The starting design was a 78-residue minibinder with two helices joined by a loop, modelled against a carbonic anhydrase from Actinomycetes. Both helices lay against an arginine-rich helix of the target, with the connecting loop near one end of it. All the structures and effects described here come from computer prediction, and none was measured.

Target sequence: MTAIDTLLQRNQDHPETVGDRSNARPGLKVAILTCMDARIRVGDVFGLGEGEVHVLRNAGGVVTDDVIRSLALSQRKLGTEEVLIMQHTGCGVSSVTEDDFKDELESECGVRPTWSVEAFRDVEDSVRRSVRRVKRSPYLPHVDKVRGFVYDVTTGKISEVE

Starting binder sequence: SIRARIAALEEELARVVARRQEVEDAYKALDREIIARGGGKMTKEDEAILDRLQAELQRLNARIREINRQLRELRAQL

Here is the predicted structure of the unmutated complex.
């Protein structure tokens, strides 16, 4: 039995009860980008109710071109106006380097990726880099409320990056 | 005339778009260099340059939107 089979069985055993979901617009008008790290439970971090925010996740919680694509749709079609970027302490992306990871991939696969790993050593510098990438985008109508944070996975506390 | 004003704005738009591309390329080059040279550690000089380029990109973005707004209005009068 696969782990996916386990997830499907859990869905069958615990059917979700849904209320009125006719409004797809996030109630707080906020889009959150964070790392895909399984220890980060976004709803618990911010005490979220249903339908309050958009949540985007990737390796490192870094702003890539695909994050910009998602934010543009979030703002232009679904009414969000604020961006919260949250990266975290002890991130696996900080444990690799750009070239070491690409060397590994090339060695095993025969093709070196052209995309950036977005590896970083200093999480605060990484957050600042991502905030700047959002603010410079020509595609986002709302770039005046873009804020960056670091989440401490061991304490559950967040701190804002200046 | 309306057509002369349209032509002038179209010429300015081309210059602003070209300038935006130059600034964008400079931003991306430094951003990638910072990532490559030590896992993204930024010096104060790096931060100052990126802040300046970001601010310029924001001004160019705003000018492009305004030119396009004016072009839409003028073209509707033809």
């Amino acid at each position: 039995m696969t782990a996916i089979d386990t997830l499907l069985q859990r869905n069958q055993d615990h059917p979700e009860t849904v209320g009125d979901r006719s409004n797809a617009r996030p109630g707080l008008k906020v889009a959150i980008l964070t790392c895909m790290d399984a220890r980060i439970r976004v709803g618990d971090v911010f005490g979220l109710g249903e339908g309050e925010v958009h949540v985007l996740r990737n390796a490192g919680g870094v702003v890539t071109d695909d994050v910009i694509r998602s934010l543009a749709l979030s703002q232009r079609k679904l009414g969000t106006e604020e961006v919260l970027i949250m990266q975290h302490t002890g991130c696996g992306v900080s444990s690799v380097t750009e070239d070491d990871f690409k060397d590994e991939l090339e060695s095993e696969c025969g093709v070196r990726p052209t995309w950036s790993v977005e590896a970083f050593r200093d999480v605060e510098d990484s957050v600042r880099r991502s905030v700047r990438r959002v603010k410079r985008s020509p595609y986002l109508p709302h770039v005046d409320k873009v804020r960056g944070f670091v989440y401490d996975v061991t304490t559950g506390k967040i701190s804002e990056v200046e | 005339s309306i057509r002369a004003r349209i032509a002038a704005l179209e010429e300015e738009l081309a210059r602003v778009v070209a300038r935006r591309q130059e600034v964008e390329d400079a931003y991306k080059a430094l951003d990638r260099e910072i990532i490559a040279r030590g896992g993204g550690k930024m010096t104060k000089e790096d931060e100052a340059i990126l802040d300046r380029l970001q601010a310029e990109l924001q001004r160019l973005n705003a000018r492009i939107r305004e030119i396009n707004r004016q072009l839409r209005e003028l073209r509707a009068q033809l």

The binder's first helix faced the target's Arg129, Arg133 and Arg136, its loop reached Arg121, Asp122 and Asp125, and its second helix ran along Arg132, Lys135 and Arg136 to Pro138. A script chose the substitutions, and each mutant was compared with the best design so far, called the reference.

The first mutant combined Y27D and G40W. The binder's Tyr27, in the first helix, rested against the target's Arg136, while Gly40 in the loop hydrogen-bonded through its backbone to Arg129. The pair was predicted to weaken binding, and the model found no reliable placement for the binder. Losing an aromatic surface or crowding the loop with tryptophan could each have been responsible.

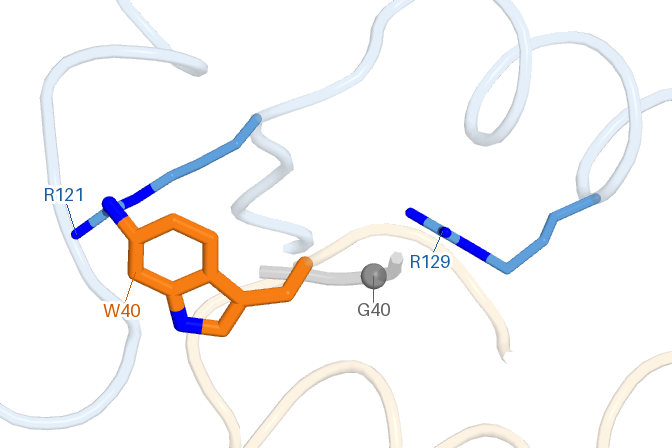
G40W beside the target's Arg121 and Arg129, with the old side chain in gray, the new one in orange and target residues in blue. The close-ups each come from a single predicted structure, whose polar contacts are dashed; the description keeps to bonds found in a majority of the models.

E24A changed a first-helix glutamate that formed a salt bridge with the target's Arg136. By the model, this mutant was less likely to bind, and its position on the target became uncertain. Alanine is short and uncharged, so the simplest inference is that the salt bridge helped anchor the binder.

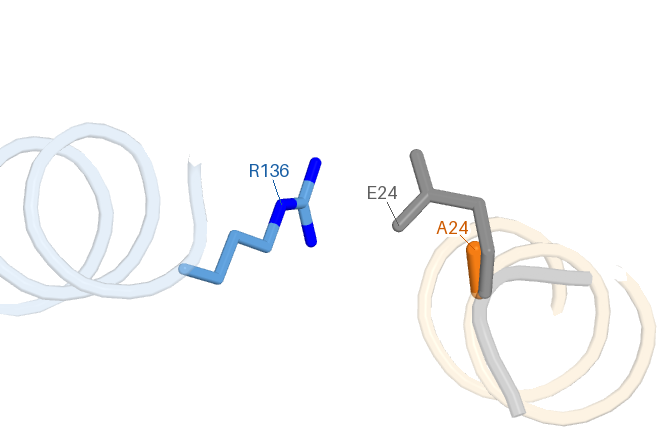
E24A and the target's Arg136.

Further along that helix, I35K replaced an isoleucine lying against the target's Arg129. Predicted binding was essentially unchanged, and the substitution was not kept. Lys35 still leaned on Arg129, perhaps because its long carbon chain could stand in for isoleucine. Nearby, the binder's Asp31 switched its salt bridge from Arg133 to Arg129, and Gly39 lost a backbone hydrogen bond to Arg121.

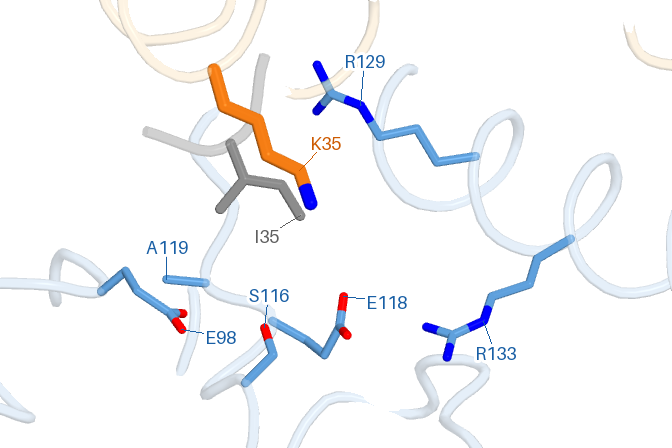
I35K among the target's Glu98, Arg129 and Arg133.

In the second helix, Q54M replaced a glutamine that sat against the target's Arg132 and Lys135. It was predicted to strengthen binding and became the reference. Met54 kept both contacts and also reached Arg136, while the binder's Gln58 gained a hydrogen bond to the backbone of Lys135. Arginine and lysine carry their charges at the ends of hydrocarbon stems, and a flexible, nonpolar methionine probably suited those stems better than glutamine did.

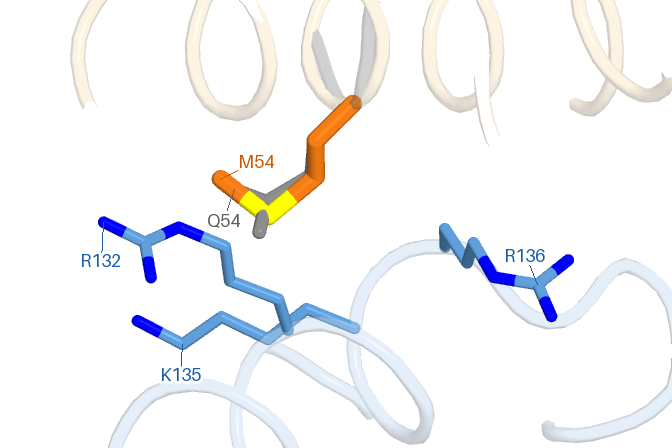
Q54M with the target's Arg132, Lys135 and Arg136.

K28M altered a first-helix lysine that only grazed the target's Arg136. The model rated this mutant less likely to bind, so it was set aside. Met28 was just as peripheral. Elsewhere, the binder's Tyr27 gained contact with Arg132, Asp31 moved from Arg133 to Arg129, and Gly39 lost its bond to Arg121. Similar shifts had accompanied I35K at no apparent cost, so the contacts offered no clear explanation.

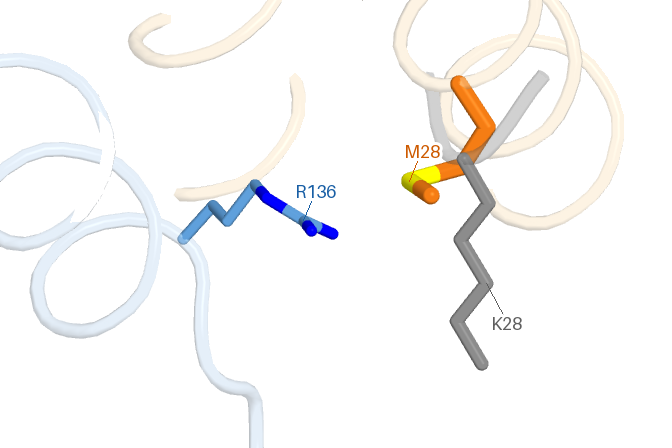
K28M near the target's Arg136.

E24Y, K41N, M42Y and N61Y came together. The binder's Glu24 paired with the target's Arg136, and in the loop Lys41 paired with Asp122 and Asp125 while Met42 lay against Asp125 and bonded to it through its backbone. Asn61, in the second helix, hydrogen-bonded to the backbone of Arg136 and Ser137 and touched Pro138. Predicted binding weakened greatly, with no dependable arrangement of the complex. Losing Glu24 had already been unfavorable alone, but the other three substitutions could also have contributed.

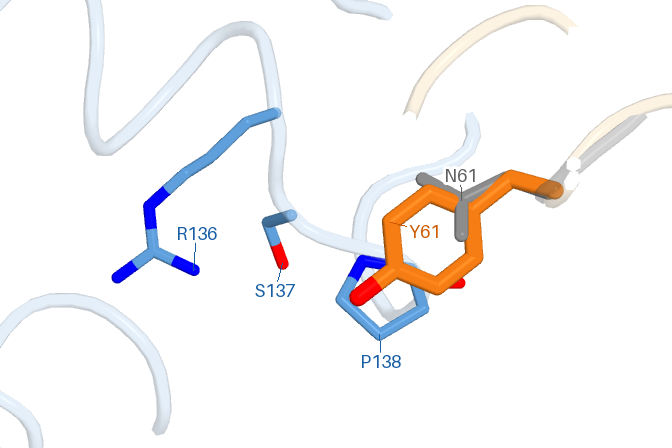
N61Y overlaid on the reference pose, with the target's Arg136, Ser137 and Pro138.

Another mutant carried I35Y, G39Y and Q58E. In the reference, Ile35 touched the target's Glu98 and Arg129, Gly39 made its backbone bond to Arg121, and Gln58 bonded to the backbone of Lys135. This combination was far less likely to bind, by the model, which could not place it with confidence. Two large rings in and near the loop may have been hard to accommodate, though no substitution was tested separately.

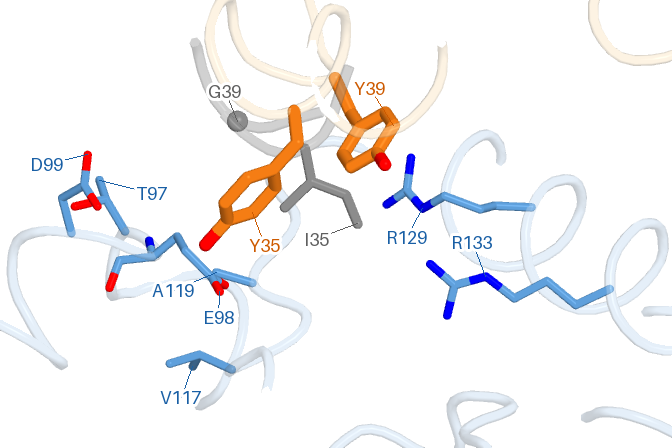
I35Y and G39Y overlaid on the reference pose, near the target's Glu98, Ala119 and Arg129.

G39Y was also tried with K41H and D51W. Besides the glycine bonded to the target's Arg121, these replaced the lysine paired with Asp122 and Asp125 and a second-helix aspartate paired with Arg132. The set was predicted to weaken binding sharply and gave no trustworthy complex. Glycine permits backbone shapes that tyrosine disfavors, so the loop may have been strained, but the changes to charge and bulk at the other two positions were equally plausible causes.

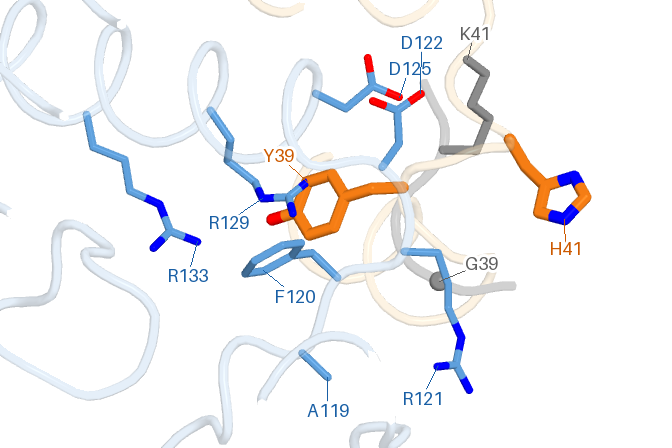
G39Y and K41H overlaid on the reference pose, near the target's Arg121, Asp122 and Asp125.

D31P, I35G and Q58E changed both helices. The binder's Asp31 touched the target's Arg129 and paired with Arg133, Ile35 lay against Glu98 and Arg129, and Gln58 bonded to Lys135. The model judged binding much less likely and left the binder's placement unresolved. Proline interrupts a helix's hydrogen bonds and glycine makes it more flexible, so the first helix may have been destabilized. The part played by Q58E remained unknown.

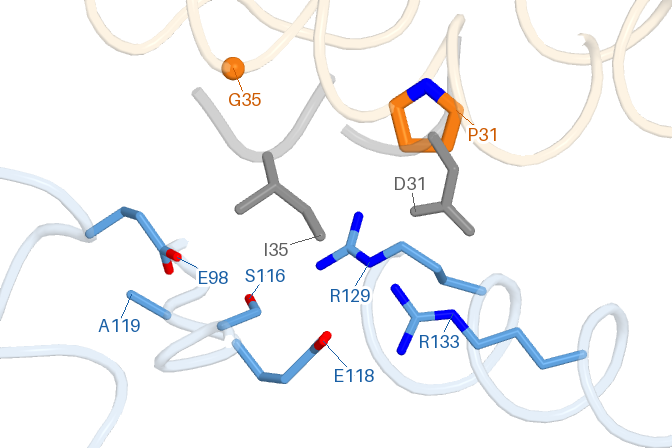
D31P and I35G overlaid on the reference pose, near the target's Glu98, Arg129 and Arg133.

M42S, E47Q, A55E and Q58I spanned the loop and second helix. The binder's Met42 contacted the target's Asp125, Glu47 sat close to that same negative charge, Ala55 had no consistent partner, and Gln58 bonded to the backbone of Lys135. Together they were predicted to strengthen binding, and all four entered the reference.

Ser42 kept the backbone bond to Asp125 and added a side-chain hydrogen bond. Neutral Gln47 only brushed Asp125, Arg128 and Arg132, Ile58 settled against Lys135, and Glu55 stayed clear of the target. Giving Asp125 a hydrogen-bond donor while removing a repelling neighbor was a plausible benefit, as was more nonpolar contact with Lys135, but the credit could not be divided.

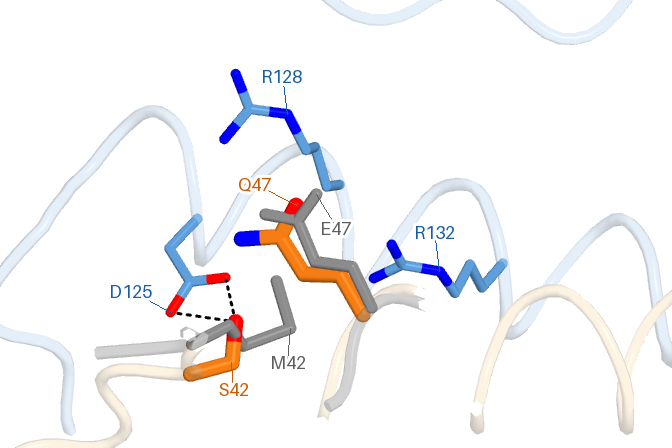
M42S and E47Q with the target's Asp125, Arg128 and Arg132.

K28M returned alongside L30F and D51N. The binder's Lys28 skimmed the target's Arg136, Leu30 in the first helix made no lasting contact, and Asp51 formed a salt bridge with Arg132. By the model, this mutant was more likely to bind, and it took over as the reference.

None of the new side chains did much directly: Met28 grazed Arg136, Phe30 had no steady partner, and Asn51 scarcely reached Arg132. However, the binder's Tyr27 now lay against Arg132, Gln47 met Arg128, and Asp31 traded Arg133 for Arg129, while Ile35 left Glu98. The interface may have settled differently, though the contacts did not identify a cause. K28M had been unfavorable alone in an earlier background, so it could not be assumed to have helped.

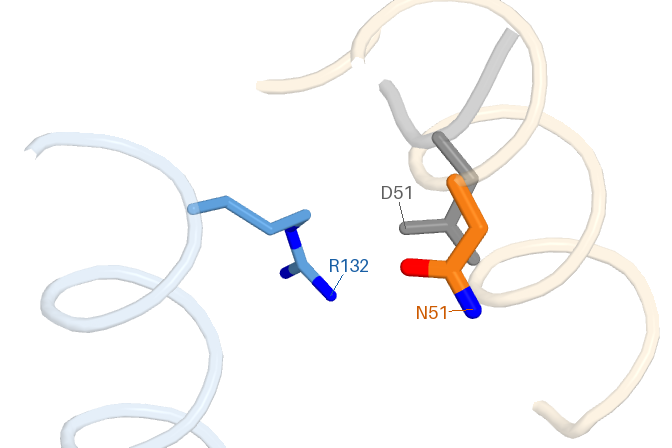
D51N and the target's Arg132.

R20K, Y27F, M54F and L57K were then combined. In the first helix, Arg20 bonded to the backbone of the target's Arg136 and touched Pro138, and Tyr27 lay against Arg132 and Arg136. In the second, Met54 covered Arg132 and Lys135, and Leu57 rested on Arg136. Binding was predicted to be far weaker, and no convincing docked structure emerged. Even conservative-looking substitutions can add up, and Lys57 might have been repelled by Arg136, but the four effects could not be separated.

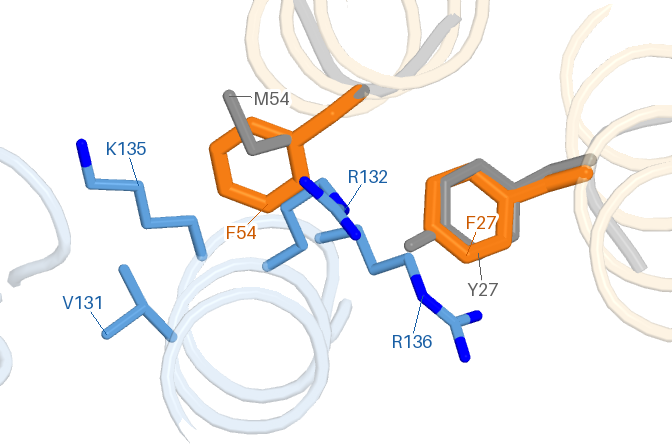
M54F and Y27F overlaid on the reference pose, with the target's Arg132, Lys135 and Arg136.

D31E and I34V each adjusted the first helix by one carbon. Asp31 formed a salt bridge with the target's Arg129, which Ile34 touched only lightly. The pair was predicted to strengthen binding and was carried forward as the reference. Glu31 lay along Arg129 and made its salt bridge with Arg132, while Val34 had no regular target contact. Glutamate's extra reach probably let it engage both arginines, although the smaller valine may have helped too.

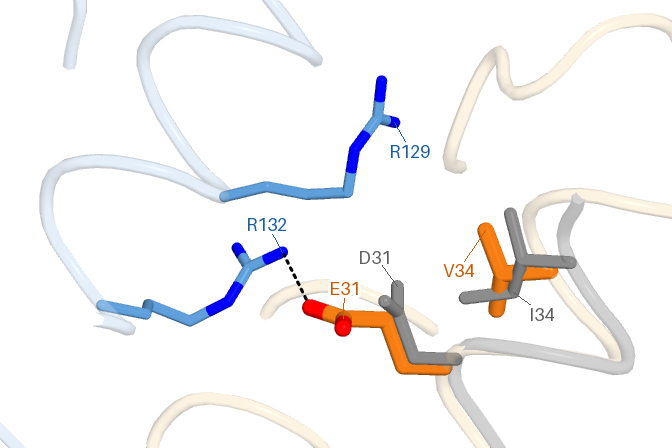
D31E and I34V with the target's Arg129 and Arg132.

L50F replaced a second-helix leucine that rested against the target's Arg132. The model made this mutant less likely to bind. Phe50 still touched Arg132, but the binder's Glu31 shifted its salt bridge from Arg132 to Arg133, and Ile35 lost contact with Arg129. The larger ring seemed to disturb the arrangement around these arginines.

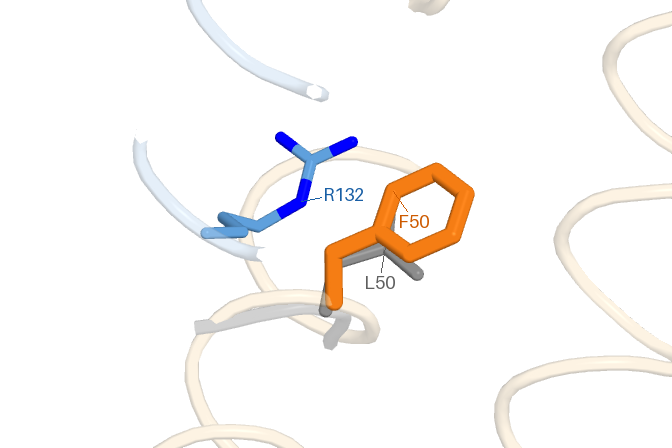
L50F and the target's Arg132.

M54E put an acid in place of the methionine lying across the target's Arg132 and Lys135. It was predicted to weaken binding. Glu54 touched both residues without forming a salt bridge to either. The binder's Asn51 gained a hydrogen bond to Arg132, but Tyr27 lost its own, and Glu31 lost its salt bridge there. With methionine favored over both glutamine and glutamate, this position appeared to call for nonpolar contact despite its positively charged surroundings.

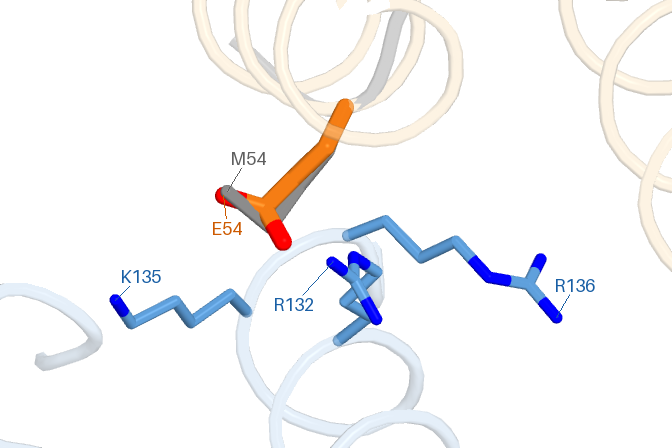
M54E with the target's Arg132, Lys135 and Arg136.

R20I and K41Y changed opposite ends of the interface. The binder's Arg20 bonded to the backbone of the target's Arg136 and touched Pro138, while Lys41 paired with Asp122. This mutant was less likely to bind, according to the model. Ile20 made no stable contact, and Tyr41 merely leaned on Asp122. Losing either the hydrogen bond or the salt bridge could have accounted for the decline.

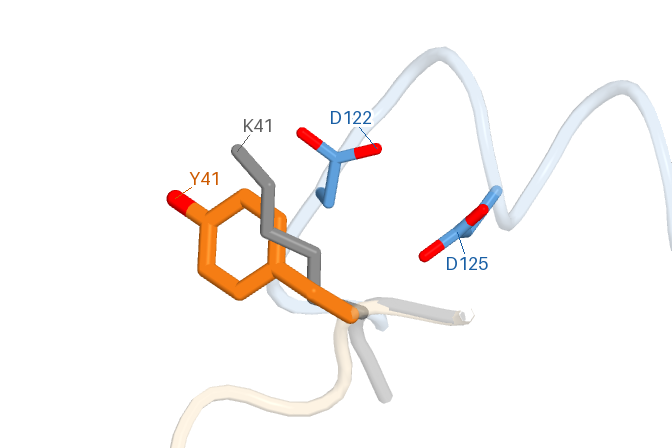
K41Y with the target's Asp122 and Asp125.

The best design overall was the reference established by D31E and I34V, which also carried K28M, L30F, M42S, E47Q, D51N, Q54M, A55E and Q58I. Its interface was modelled with confidence, and it was predicted to be far more likely to bind than the starting design.

Final binder sequence: SIRARIAALEEELARVVARRQEVEDAYMAFEREVIARGGGKSTKEDQAILNRLMEELIRLNARIREINRQLRELRAQL

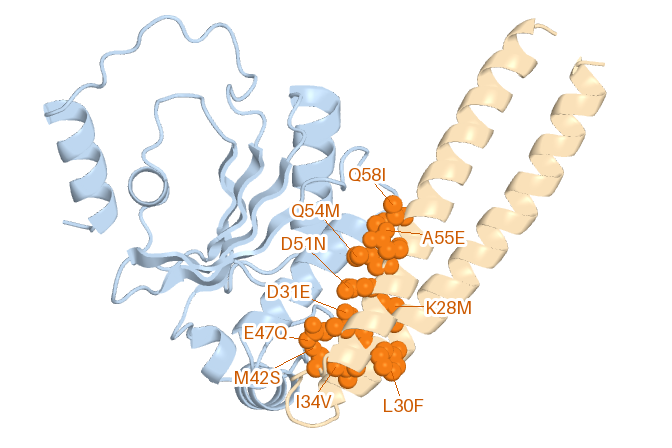
The final complex, with the target in pale blue, the binder in pale orange and side chains that differ from the start as orange spheres.

The predictions favored a binder that met both the charged tips and the carbon stems of this target's basic residues. Acids suited binder positions 24 and 31, where glutamates paired with Arg136 and Arg132. Tyr27, Ile35, Leu50, Met54, Leu57 and Ile58 supplied packing against Arg129, Arg132, Lys135 and Arg136. The clearest single-substitution evidence supported glutamate at 24, leucine at 50 and methionine at 54, while position 35 also tolerated lysine.

Around the edges, the favored design offered Lys41 to the target's Asp122, Ser42 to Asp125 and neutral Gln47 to Arg128, with Arg20 and Asn61 hydrogen-bonding to the backbone beside Pro138. The predictions argued against removing the acid at 24, adding one at 54, or enlarging 50 to phenylalanine. More tentatively, since these were tested only in combinations, they disfavored bulky replacements for the loop glycines, helix-breaking residues at 31 and 35, and giving up the polar contacts at 20 and 41.